Researcher: The target is COX assembly mitochondrial protein from Zingiberales: MGIEEGGGGASVAIPSGCGSLHRALLECHRRAGDPRQRSVLCRHLNRSLAECVVAECCPEESEAVRSLCSSAGTALKRSQCQRAQLALSVCLSSHQLPDS

The starting antibody Fv, numbered sequentially along each chain, is: VH: EVQLQQSGPELVQPGASVKISCKTSGYDISRLTLHWVKQSHGKSLEWIGGIFPKVDATSYKQSFKDKATLTVDKSSSTAYMELNSLTSEDSAVYYCATQRHKYWGQGTLVTVSA VL: DILLTQSPAILSVSPGERVSFSCRASQSVYFRLHWFQQRINGSPRLLIEYTSSLQSGIPSRFSGSGSGTDFTLTINSVESEDIADYYCQQSEEYPVTFGSGTKLEIK

Here is the predicted structure of the unmutated complex.
Amino acid sequence: MGIEEGGGGASVAIPSGCGSLHRALLECHRRAGDPRQRSVLCRHLNRSLAECVVAECCPEESEAVRSLCSSAGTALKRSQCQRAQLALSVCLSSHQLPDS
Amino acid sequence: EVQLQQSGPELVQPGASVKISCKTSGYDISRLTLHWVKQSHGKSLEWIGGIFPKVDATSYKQSFKDKATLTVDKSSSTAYMELNSLTSEDSAVYYCATQRHKYWGQGTLVTVSA
Amino acid sequence: DILLTQSPAILSVSPGERVSFSCRASQSVYFRLHWFQQRINGSPRLLIEYTSSLQSGIPSRFSGSGSGTDFTLTINSVESEDIADYYCQQSEEYPVTFGSGTKLEIK
């Protein structure tokens, strides 16, 4: 199964920059055969696709979270991380990402 | 589509400070994440830090926390990096770049006289 | 900080040859590995994002592969305009880090 054509009412619009990851995930699912094998064998591809979609949809917010939430630290750094996480959550909501 | 125009070369004395500008066009600087990168002669690229206007935050690599200061002037659409207490080890080309390092300025050569 | 080791330091090939650039990470960066080209006197230029996603305007002769700690940039048929330094970059963990670079030369 190649790139999803956008069938079904809740289908995800995969950003063009994430297409190769999407195709790799679909091929992994096809080869795995059953849901348990898919959850194990394709886990890293699924994570990578999700992270790619987030980065393409909300690049500034995604980078801020990764930069500001990577250090243990002062009250200021924790506050900046929390603000970044909120900003990312708001951005993701505005893009109406699929229920995942 | 985003264009980053950096200030020209600087020749400075040890112990001095320098302020490099990065003027943006084609995007709202108050929402534009900007990164700063150092490239010493014959060496690789080294991330200095980034400014994240949407969350009013700045992040620095630990080795640059006391060396560099990143700011943005929204009225002129210009980001700045100030380097203090310059030594010969600070001689390098400095770049500004957008989120995910997608668009880069042309670079600013800083030479600290020996 | 995650160390990225690129090998070899210099690749010298003839026009039309296939060439591969290696990048190894000191710990897993999953798929957050990106490739940049820097021509002499130029700024870095993003070629490939997330291991294998070719950026707009980059020739299809460029491709990327790998995962975890081992990554490869490939040029199927080298052209003279490809003379440059090539850097990998990881964005899994801040500070983001770059590899030491590989210089491509044409014989």
């Amino acid at each position: 199964m190649g790139i999803e054509e956008g069938g079904g009412g809740a289908s995800v619009a995969i950003p063009s920059g994430c297409g190769s990851l999407h195709r790799a995930l679909l091929e992994c699912h096809r080869r795995a055969g059953d849901p348990r094998q898919r959850s194990v064998l394709c886990r890293h591809l699924n994570r990578s696709l999700a992270e790619c979609v987030v980065a393409e949809c909300c690049p500034e917010e995604s980078e801020a979270v990764r930069s500001l939430c990577s250090s243990a630290g002062t009250a200021l750094k924790r506050s900046q991380c929390q603000r970044a996480q909120l900003a990312l959550s708001v951005c993701l909501s505005s893009h109406q990402l699929p229920d995942s | 589509e985003v264009q980053l125009q950096q200030s020209g070369p600087e020749l400075v004395q040890p112990g001095a400070s320098v302020k490099i500008s990065c003027k943006t066009s084609g995007y709202d600087i108050s929402r534009l994440t900007l990164h700063w990168v150092k490239q010493s002669h014959g060496k690789s690229l080294e991330w200095i830090g980034g400014i994240f206007p949407k969350v009013d935050a700045t992040s620095y690599k630990q080795s640059f926390k006391d060396k560099a200061t990143l700011t943005v002037d929204k009225s002129s659409s210009t980001a700045y990096m100030e380097l203090n207490s310059l030594t010969s080890e600070d001689s390098a080309v400095y770049y500004c770049a957008t989120q995910r390092h997608k668009y880069w300025g042309q670079g600013t050569l800083v030479t600290v006289s020996a | 900080d995650i160390l990225l080791t690129q090998s070899p330091a210099i690749l010298s090939v003839s026009p039309g040859e296939r060439v591969s650039f290696s990048c190894r990470a000191s710990q897993s960066v999953y798929f957050r590995l990106h490739w940049f080209q820097q021509r002499i006197n130029g700024s870095p230029r993003l070629l490939i994002e997330y291991t294998s996603s070719l950026q707009s305007g980059i020739p299809s002769r460029f491709s990327g592969s790998g995962s975890g700690t081992d990554f490869t940039l490939t040029i199927n048929s080298v052209e003279s305009e490809d003379i440059a330094d090539y850097y990998c970059q990881q964005s899994e963990e801040y500070p983001v880090t770059f590899g030491s670079g590989t210089k491509l030369e044409i014989k």

Modeller: No binder here has been made or tested, and all structures and binding effects are predictions.

Researcher: What's the binding outcome of VL S52D?

Modeller: No meaningful shift is predicted, so the starting design remains the incumbent. In CDR-L2, Asp keeps serine's hydrogen bond to target Ser20 and adds a salt bridge to Arg23. The cost of stripping water from the charges may offset that gain.

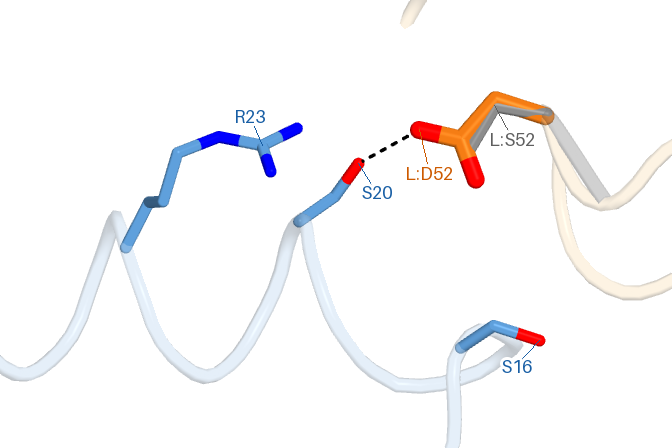
VL S52D near target Ser20 and Arg23, with the old binder laid onto the new pose (old side chain gray, new orange, target blue). Each close-up shows one of several predicted models, with close polar atoms joined by dashes; the discussion ignores those that don't recur across predictions.

Researcher: If the incumbent acquires VH F52L and VL R32N/S91G/Y94T, which way does binding move?

Modeller: Sharply downward in the prediction, with no reliable pose. In the incumbent, VH Phe52 lies against target Glu63, Ala64 and Ser67. VL Arg32 pairs with target Glu51, while VL Ser91 and Tyr94 contact target Arg66. Removing two rings and a charge plausibly costs too much.

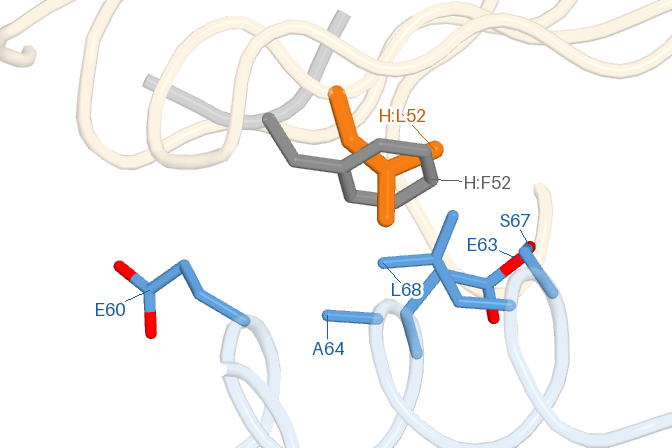
VH F52L beside target Glu63, Ala64 and Ser67.

Researcher: Tell me plainly whether VH V55P with VL E49P/S53H helps or harms binding.

Modeller: It harms predicted binding. VH Pro55 keeps valine's contacts with target Arg83 and Ala84, but neighbouring VH Asp56 loses its backbone bond to Arg83. VL His53 merely rests on target Gly17, where serine made a hydrogen bond. VL Pro49 removes a framework charge near target Glu56, yet lost bonds or proline's rigidity may outweigh that relief.

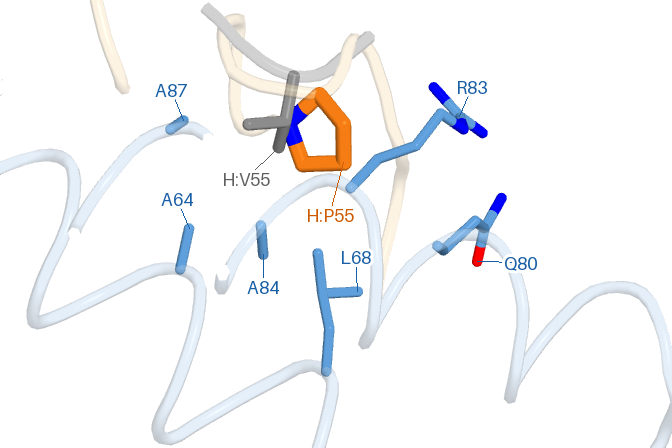
VH V55P among target Leu68, Gln80, Arg83 and Ala84.

Researcher: What happens to binding with VH R31K/F52P and VL S91N?

Modeller: Predicted binding deteriorates badly, and the pose is uncertain. VH Arg31 only grazes target Glu60, and VL Ser91 bonds to target Arg66 through its backbone. I suspect F52P, which removes a packing ring and constrains CDR-H2, but it isn't isolated.

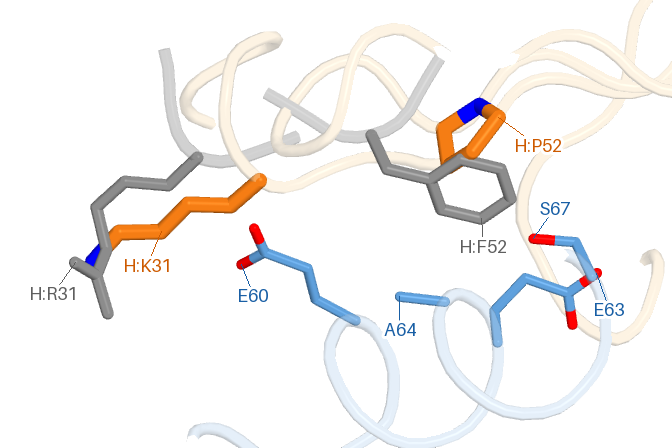
VH R31K/F52P near target Glu60, Glu63, Ala64 and Ser67.

Researcher: What's the outcome of VL Y50I/S52N?

Modeller: A predicted reduction, without a dependable pose. VL Tyr50 covers target Cys52 and Ala55, and VL Ser52 hydrogen-bonds to target Ser20. Branched isoleucine may fit that helix surface less well than a flat ring, though Asn could contribute too.

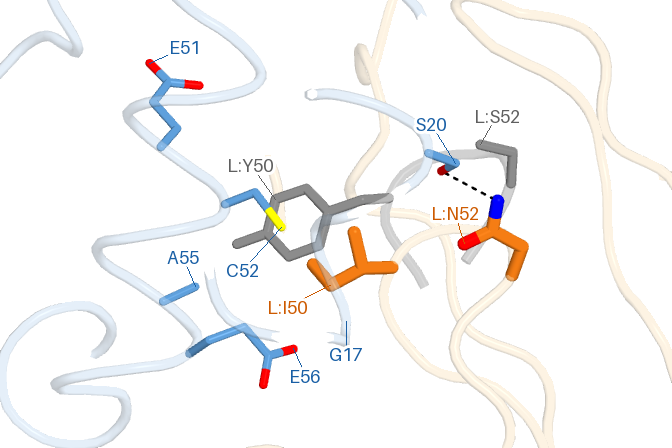
VL Y50I/S52N facing target Ser20, Cys52 and Ala55.

Researcher: Suppose the incumbent takes VH F52N and VL Y30N. Where does binding go?

Modeller: Downward, the prediction says, and the binder can't be placed reliably. VH Phe52 packs on the target helix around Ala64, and VL Tyr30 packs and hydrogen-bonds with target Arg47. Small, polar asparagines probably cover less of both surfaces.

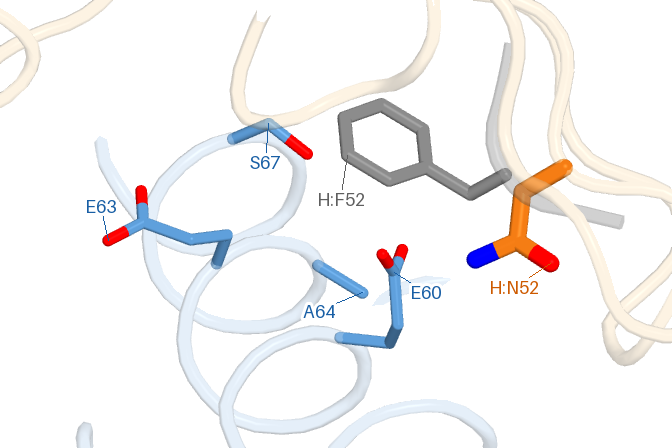
VH F52N beside target Glu63, Ala64 and Ser67.

Researcher: Does VL R32K help or harm?

Modeller: It helps predicted binding, and this candidate becomes the incumbent. In CDR-L1, Lys keeps the salt bridge to target Glu51 and packs against it instead of Arg66, although the target's positive Arg47 and Arg66 are close. VH Gln99 also gains a hydrogen bond to target Glu60, so the benefit may partly reflect resettling across the interface.

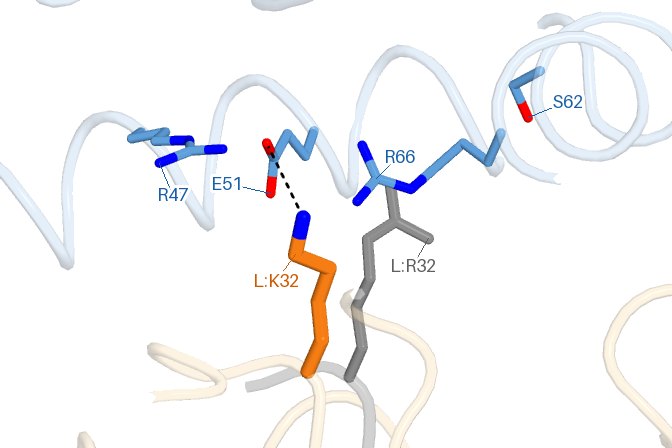
VL R32K among target Arg47, Glu51 and Arg66.

Researcher: What happens when the binder carries VH R31K/F52Y/R100K and VL T51I?

Modeller: Predicted binding improves, and all four carry forward. VH Tyr52 preserves the ring's packing, reaches target Leu68 and hydrogen-bonds to Ser67. In CDR-H3, Lys100 keeps the salt bridge to target Glu56 but lets go of Ala55. VH Lys31 and VL Ile51 make little or no contact. The added hydroxyl is a plausible contributor, though the credit can't be divided.

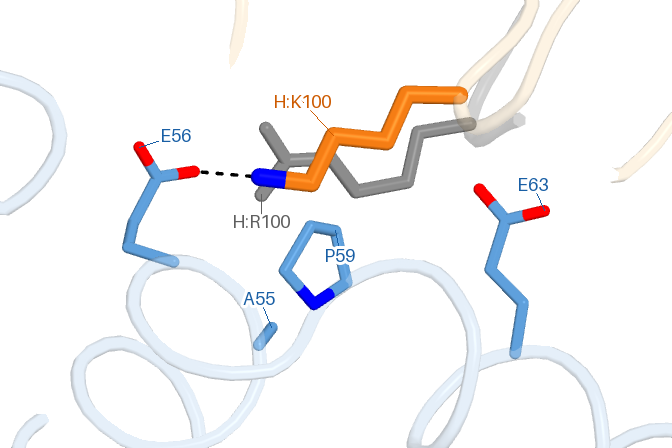
VH R100K near target Ala55, Glu56, Pro59 and Glu63.

Researcher: What's the binding outcome of VH T58A/S59Q with VL F31T?

Modeller: A large predicted reduction. VL Phe31 nestles among target Leu21, Ser48, Glu51 and Cys52, whereas threonine makes no steady contact. The salt bridges from VL Lys32 and VH Lys100 vanish too. VH position 58 stays marginal and VH Gln59 bonds to target Ser67's backbone, so the missing ring seems the likeliest cause.

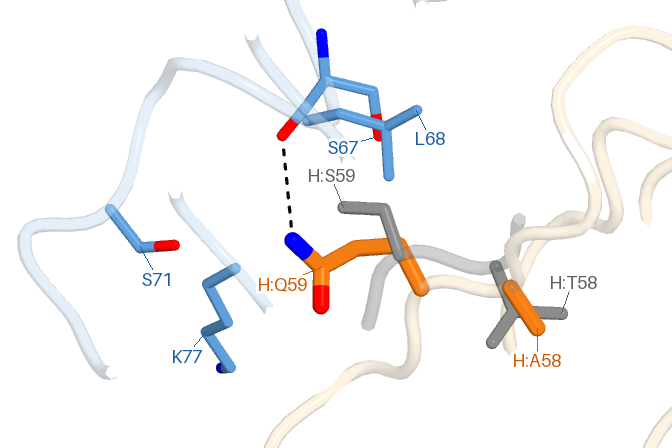
VH T58A/S59Q near target Ser67 and Leu68.

Researcher: If the incumbent acquires VH K31R and VL F31L, which way does binding move?

Modeller: Steeply downward, as modelled. Either residue at VH 31 just brushes target Glu60. VL Leu31 only skims target Leu21, giving up phenylalanine's broad packing, and VL Ser52 loses its bond to target Ser20. Hydrophobicity alone seems insufficient here without the ring's size and shape.

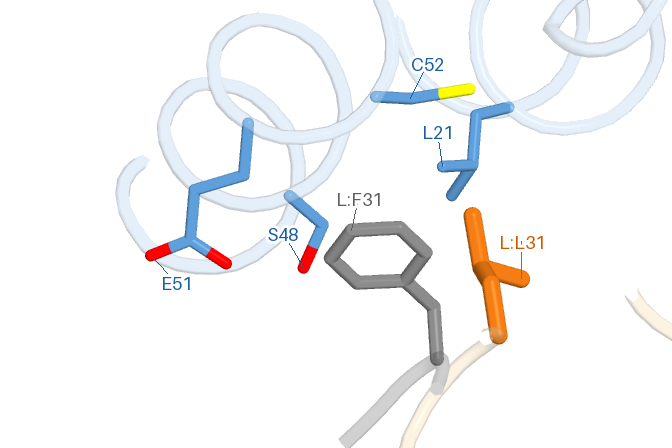
VL F31L beside target Leu21, Ser48, Glu51 and Cys52.

Researcher: Plainly, does VH A57G with VL S91T help or harm?

Modeller: Neither, really, in the prediction, so the incumbent stays. Glycine loosens alanine's packing on target Leu68 and Gln80, while Ser and Thr at VL 91 both hardly reach target Arg66. These small contacts appear to matter little.

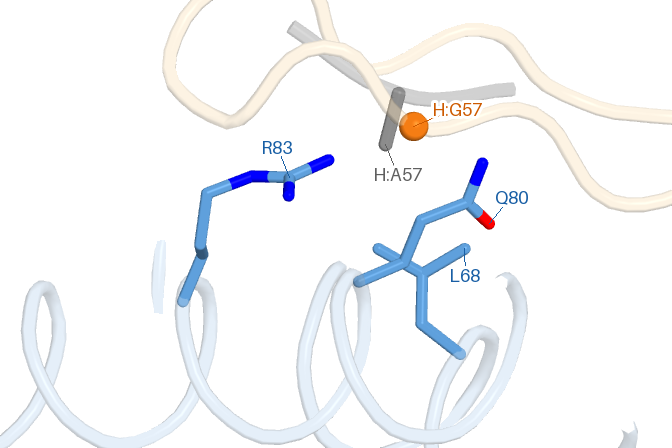
VH A57G near target Leu68 and Gln80.

Researcher: What happens to binding with VL Y30D/E92D?

Modeller: It is predicted to improve, giving a new incumbent. VL Tyr30 has no steady contact by now, whereas Asp30 hydrogen-bonds to target Ser48, despite nearby Glu51. In CDR-L3, the shorter Asp92 keeps the salt bridge and backbone bond to target Arg66 without approaching Glu51. Short acids seem to suit this patch of mixed charges.

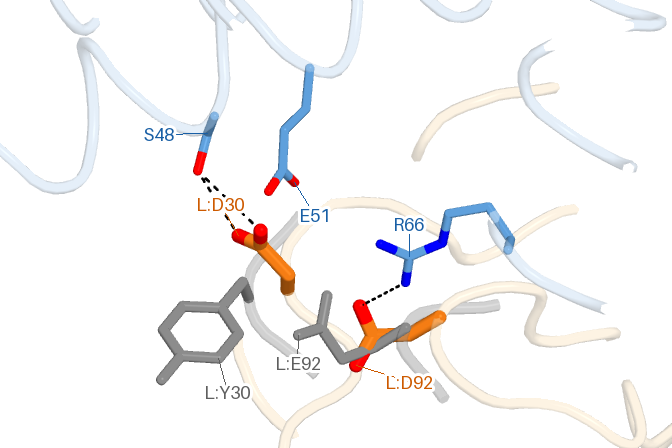
VL Y30D/E92D with target Ser48, Glu51 and Arg66.

Researcher: What's the outcome of VH Y52P with VL F31L/Y50R?

Modeller: A severe predicted reduction, with no trustworthy pose. Three rings go at once: VH Tyr52 on target Ala64, Ser67 and Leu68, VL Phe31 by target Leu21, and VL Tyr50 on target Cys52 and Glu56. Arginine could in principle pair with Glu56, but apparently can't compensate.

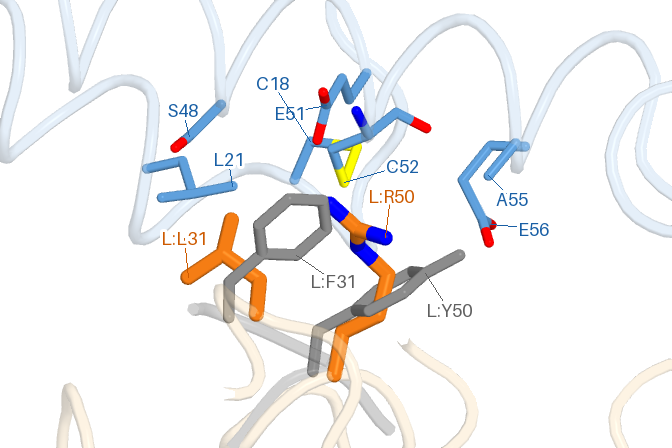
VL F31L/Y50R near target Leu21, Cys52 and Glu56, with the variant laid onto the earlier design's pose.

Researcher: Suppose the incumbent takes VH T33Y/S59A and VL K32R. Where does binding go?

Modeller: Upward in the prediction, and all three are kept. In CDR-H1, Tyr33 trades threonine's hydrogen bonds to target Glu60 for packing across Glu60, Glu63 and Ala64. It also bonds to target Ser67, which VH Tyr52 and position 59 stop doing, though VH Ala59 still packs there. VL Arg32 keeps the bridge to target Glu51. Since Lys does better earlier, the added ring may be the main contributor, or the preference may depend on context.

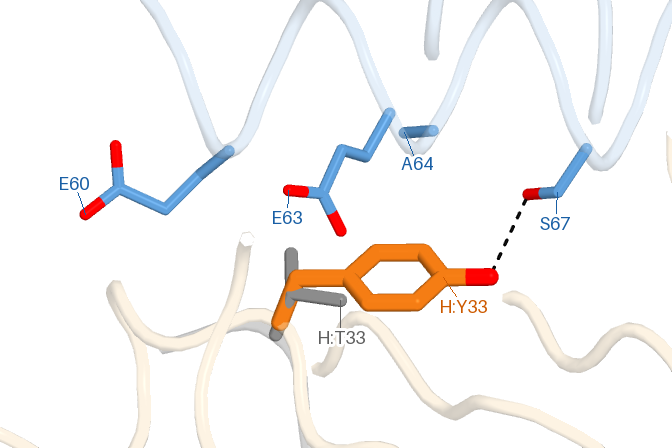
VH T33Y against target Glu60, Glu63, Ala64 and Ser67.

Researcher: Does VH L32F/V55T/D56E help or harm?

Modeller: It harms predicted binding greatly, leaving the pose unresolved. VH Val55 and Asp56 hold target Arg83 through backbone bonds, with valine packing against it too. VH Leu32 scarcely meets target Glu60. The new side chains may disturb the loops' shapes, but the contacts don't establish that.

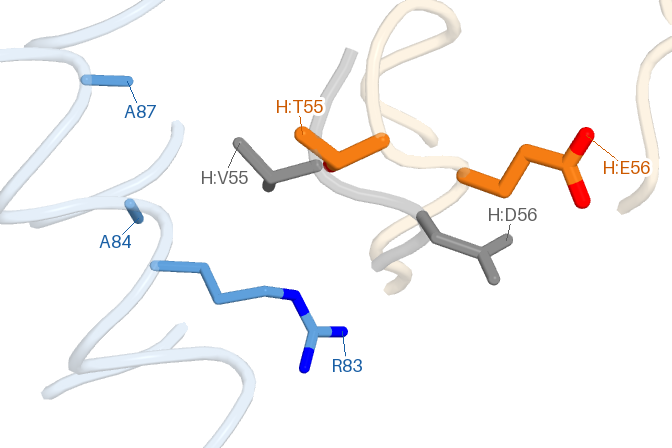
VH V55T/D56E near target Arg83 and Ala84, with the variant laid onto the earlier design's pose.

Researcher: What happens with VH Y27R/Y52F and VL Y50F/S52P?

Modeller: Predicted binding drops heavily. VH Arg27 turns a glancing contact with target Glu60 into a salt bridge, and VH Phe52 still packs on target Ala64. However, VL Phe50 loses tyrosine's hydrogen bond to target Glu56 and shifts to Ala55, while VL Pro52 loses the bond to target Ser20. Those CDR-L2 losses may dominate.

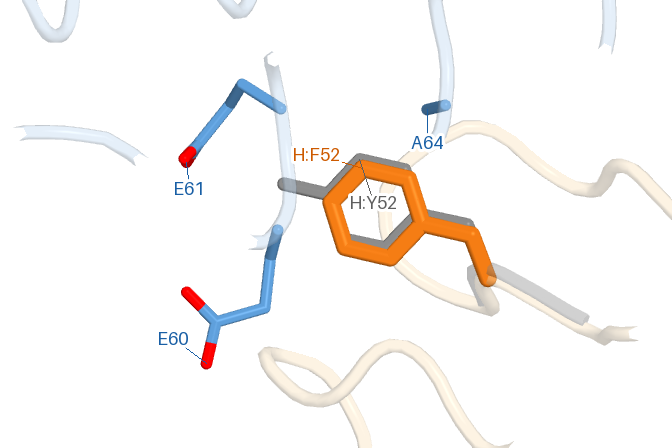
VH Y52F beside target Glu60, Glu61 and Ala64.

Researcher: What's the binding outcome of VH Y52P with VL R32D/S53G?

Modeller: A large predicted reduction, with no credible pose. Proline removes the ring lying on target Glu60 and Ala64, and glycine removes the side chain by target Gly17. Asp reverses the charge that pairs with target Glu51, probably turning attraction into repulsion.

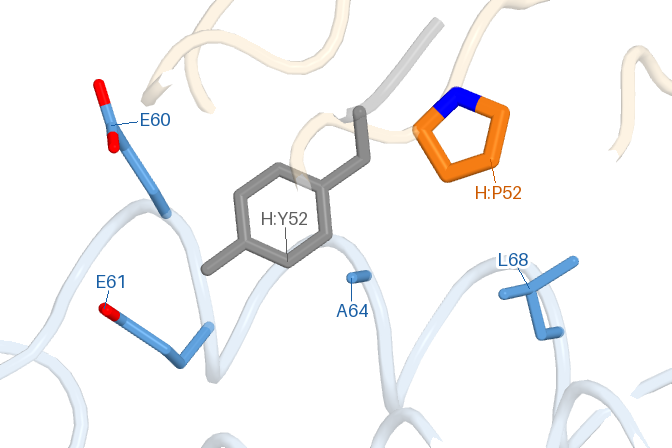
VH Y52P near target Glu60, Glu61 and Ala64.

Researcher: Which design is best overall?

Modeller: The incumbent, with VH R31K/T33Y/F52Y/S59A/R100K and VL Y30D/T51I/E92D, and VL 32 back at Arg. It has a confidently modelled interface and far better predicted binding than the start: VH: EVQLQQSGPELVQPGASVKISCKTSGYDISKLYLHWVKQSHGKSLEWIGGIYPKVDATAYKQSFKDKATLTVDKSSSTAYMELNSLTSEDSAVYYCATQKHKYWGQGTLVTVSA VL: DILLTQSPAILSVSPGERVSFSCRASQSVDFRLHWFQQRINGSPRLLIEYISSLQSGIPSRFSGSGSGTDFTLTINSVESEDIADYYCQQSDEYPVTFGSGTKLEIK

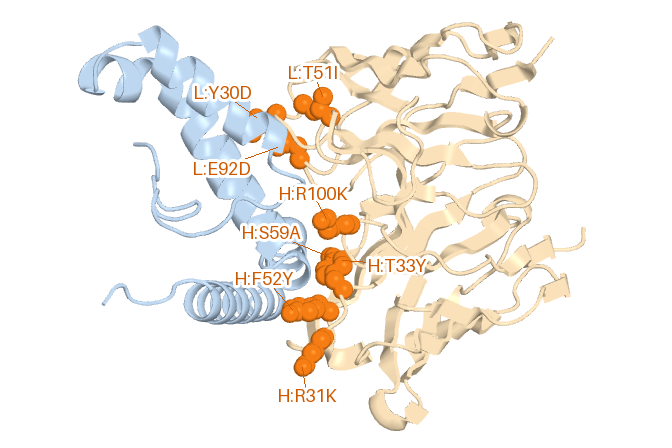
The final complex, with the target pale blue, the binder pale orange and side chains that differ from the start as orange spheres.

Researcher: What does this target want from a binder?

Modeller: The predictions favor aromatic rings on its helices: tyrosines at VH 33 and 52 around target Ala64, VL Phe31 by target Leu21 and Cys52, VL Tyr50 reaching target Glu56, and VL Tyr94 on target Arg66.

Around those, they favor matched charges: Lys or Arg at VL 32 for target Glu51, VH Lys100 for target Glu56, VH Lys54 for target Glu61, and VL Asp92 for target Arg66. The best design also has hydrogen bonds from VL Asp30 and Ser52 to target Ser48 and Ser20 respectively, from VH His35 to target Glu63, and from the backbone of VH 55 and 56 to target Arg83.

They disfavor non-aromatic residues at VH 52, VL 31 and VL 50, losing the positive charge at VL 32, and prolines in the contacting loops. An extra salt bridge alone need not improve predicted binding. Most candidates combine changes, so these single-position preferences remain inferences.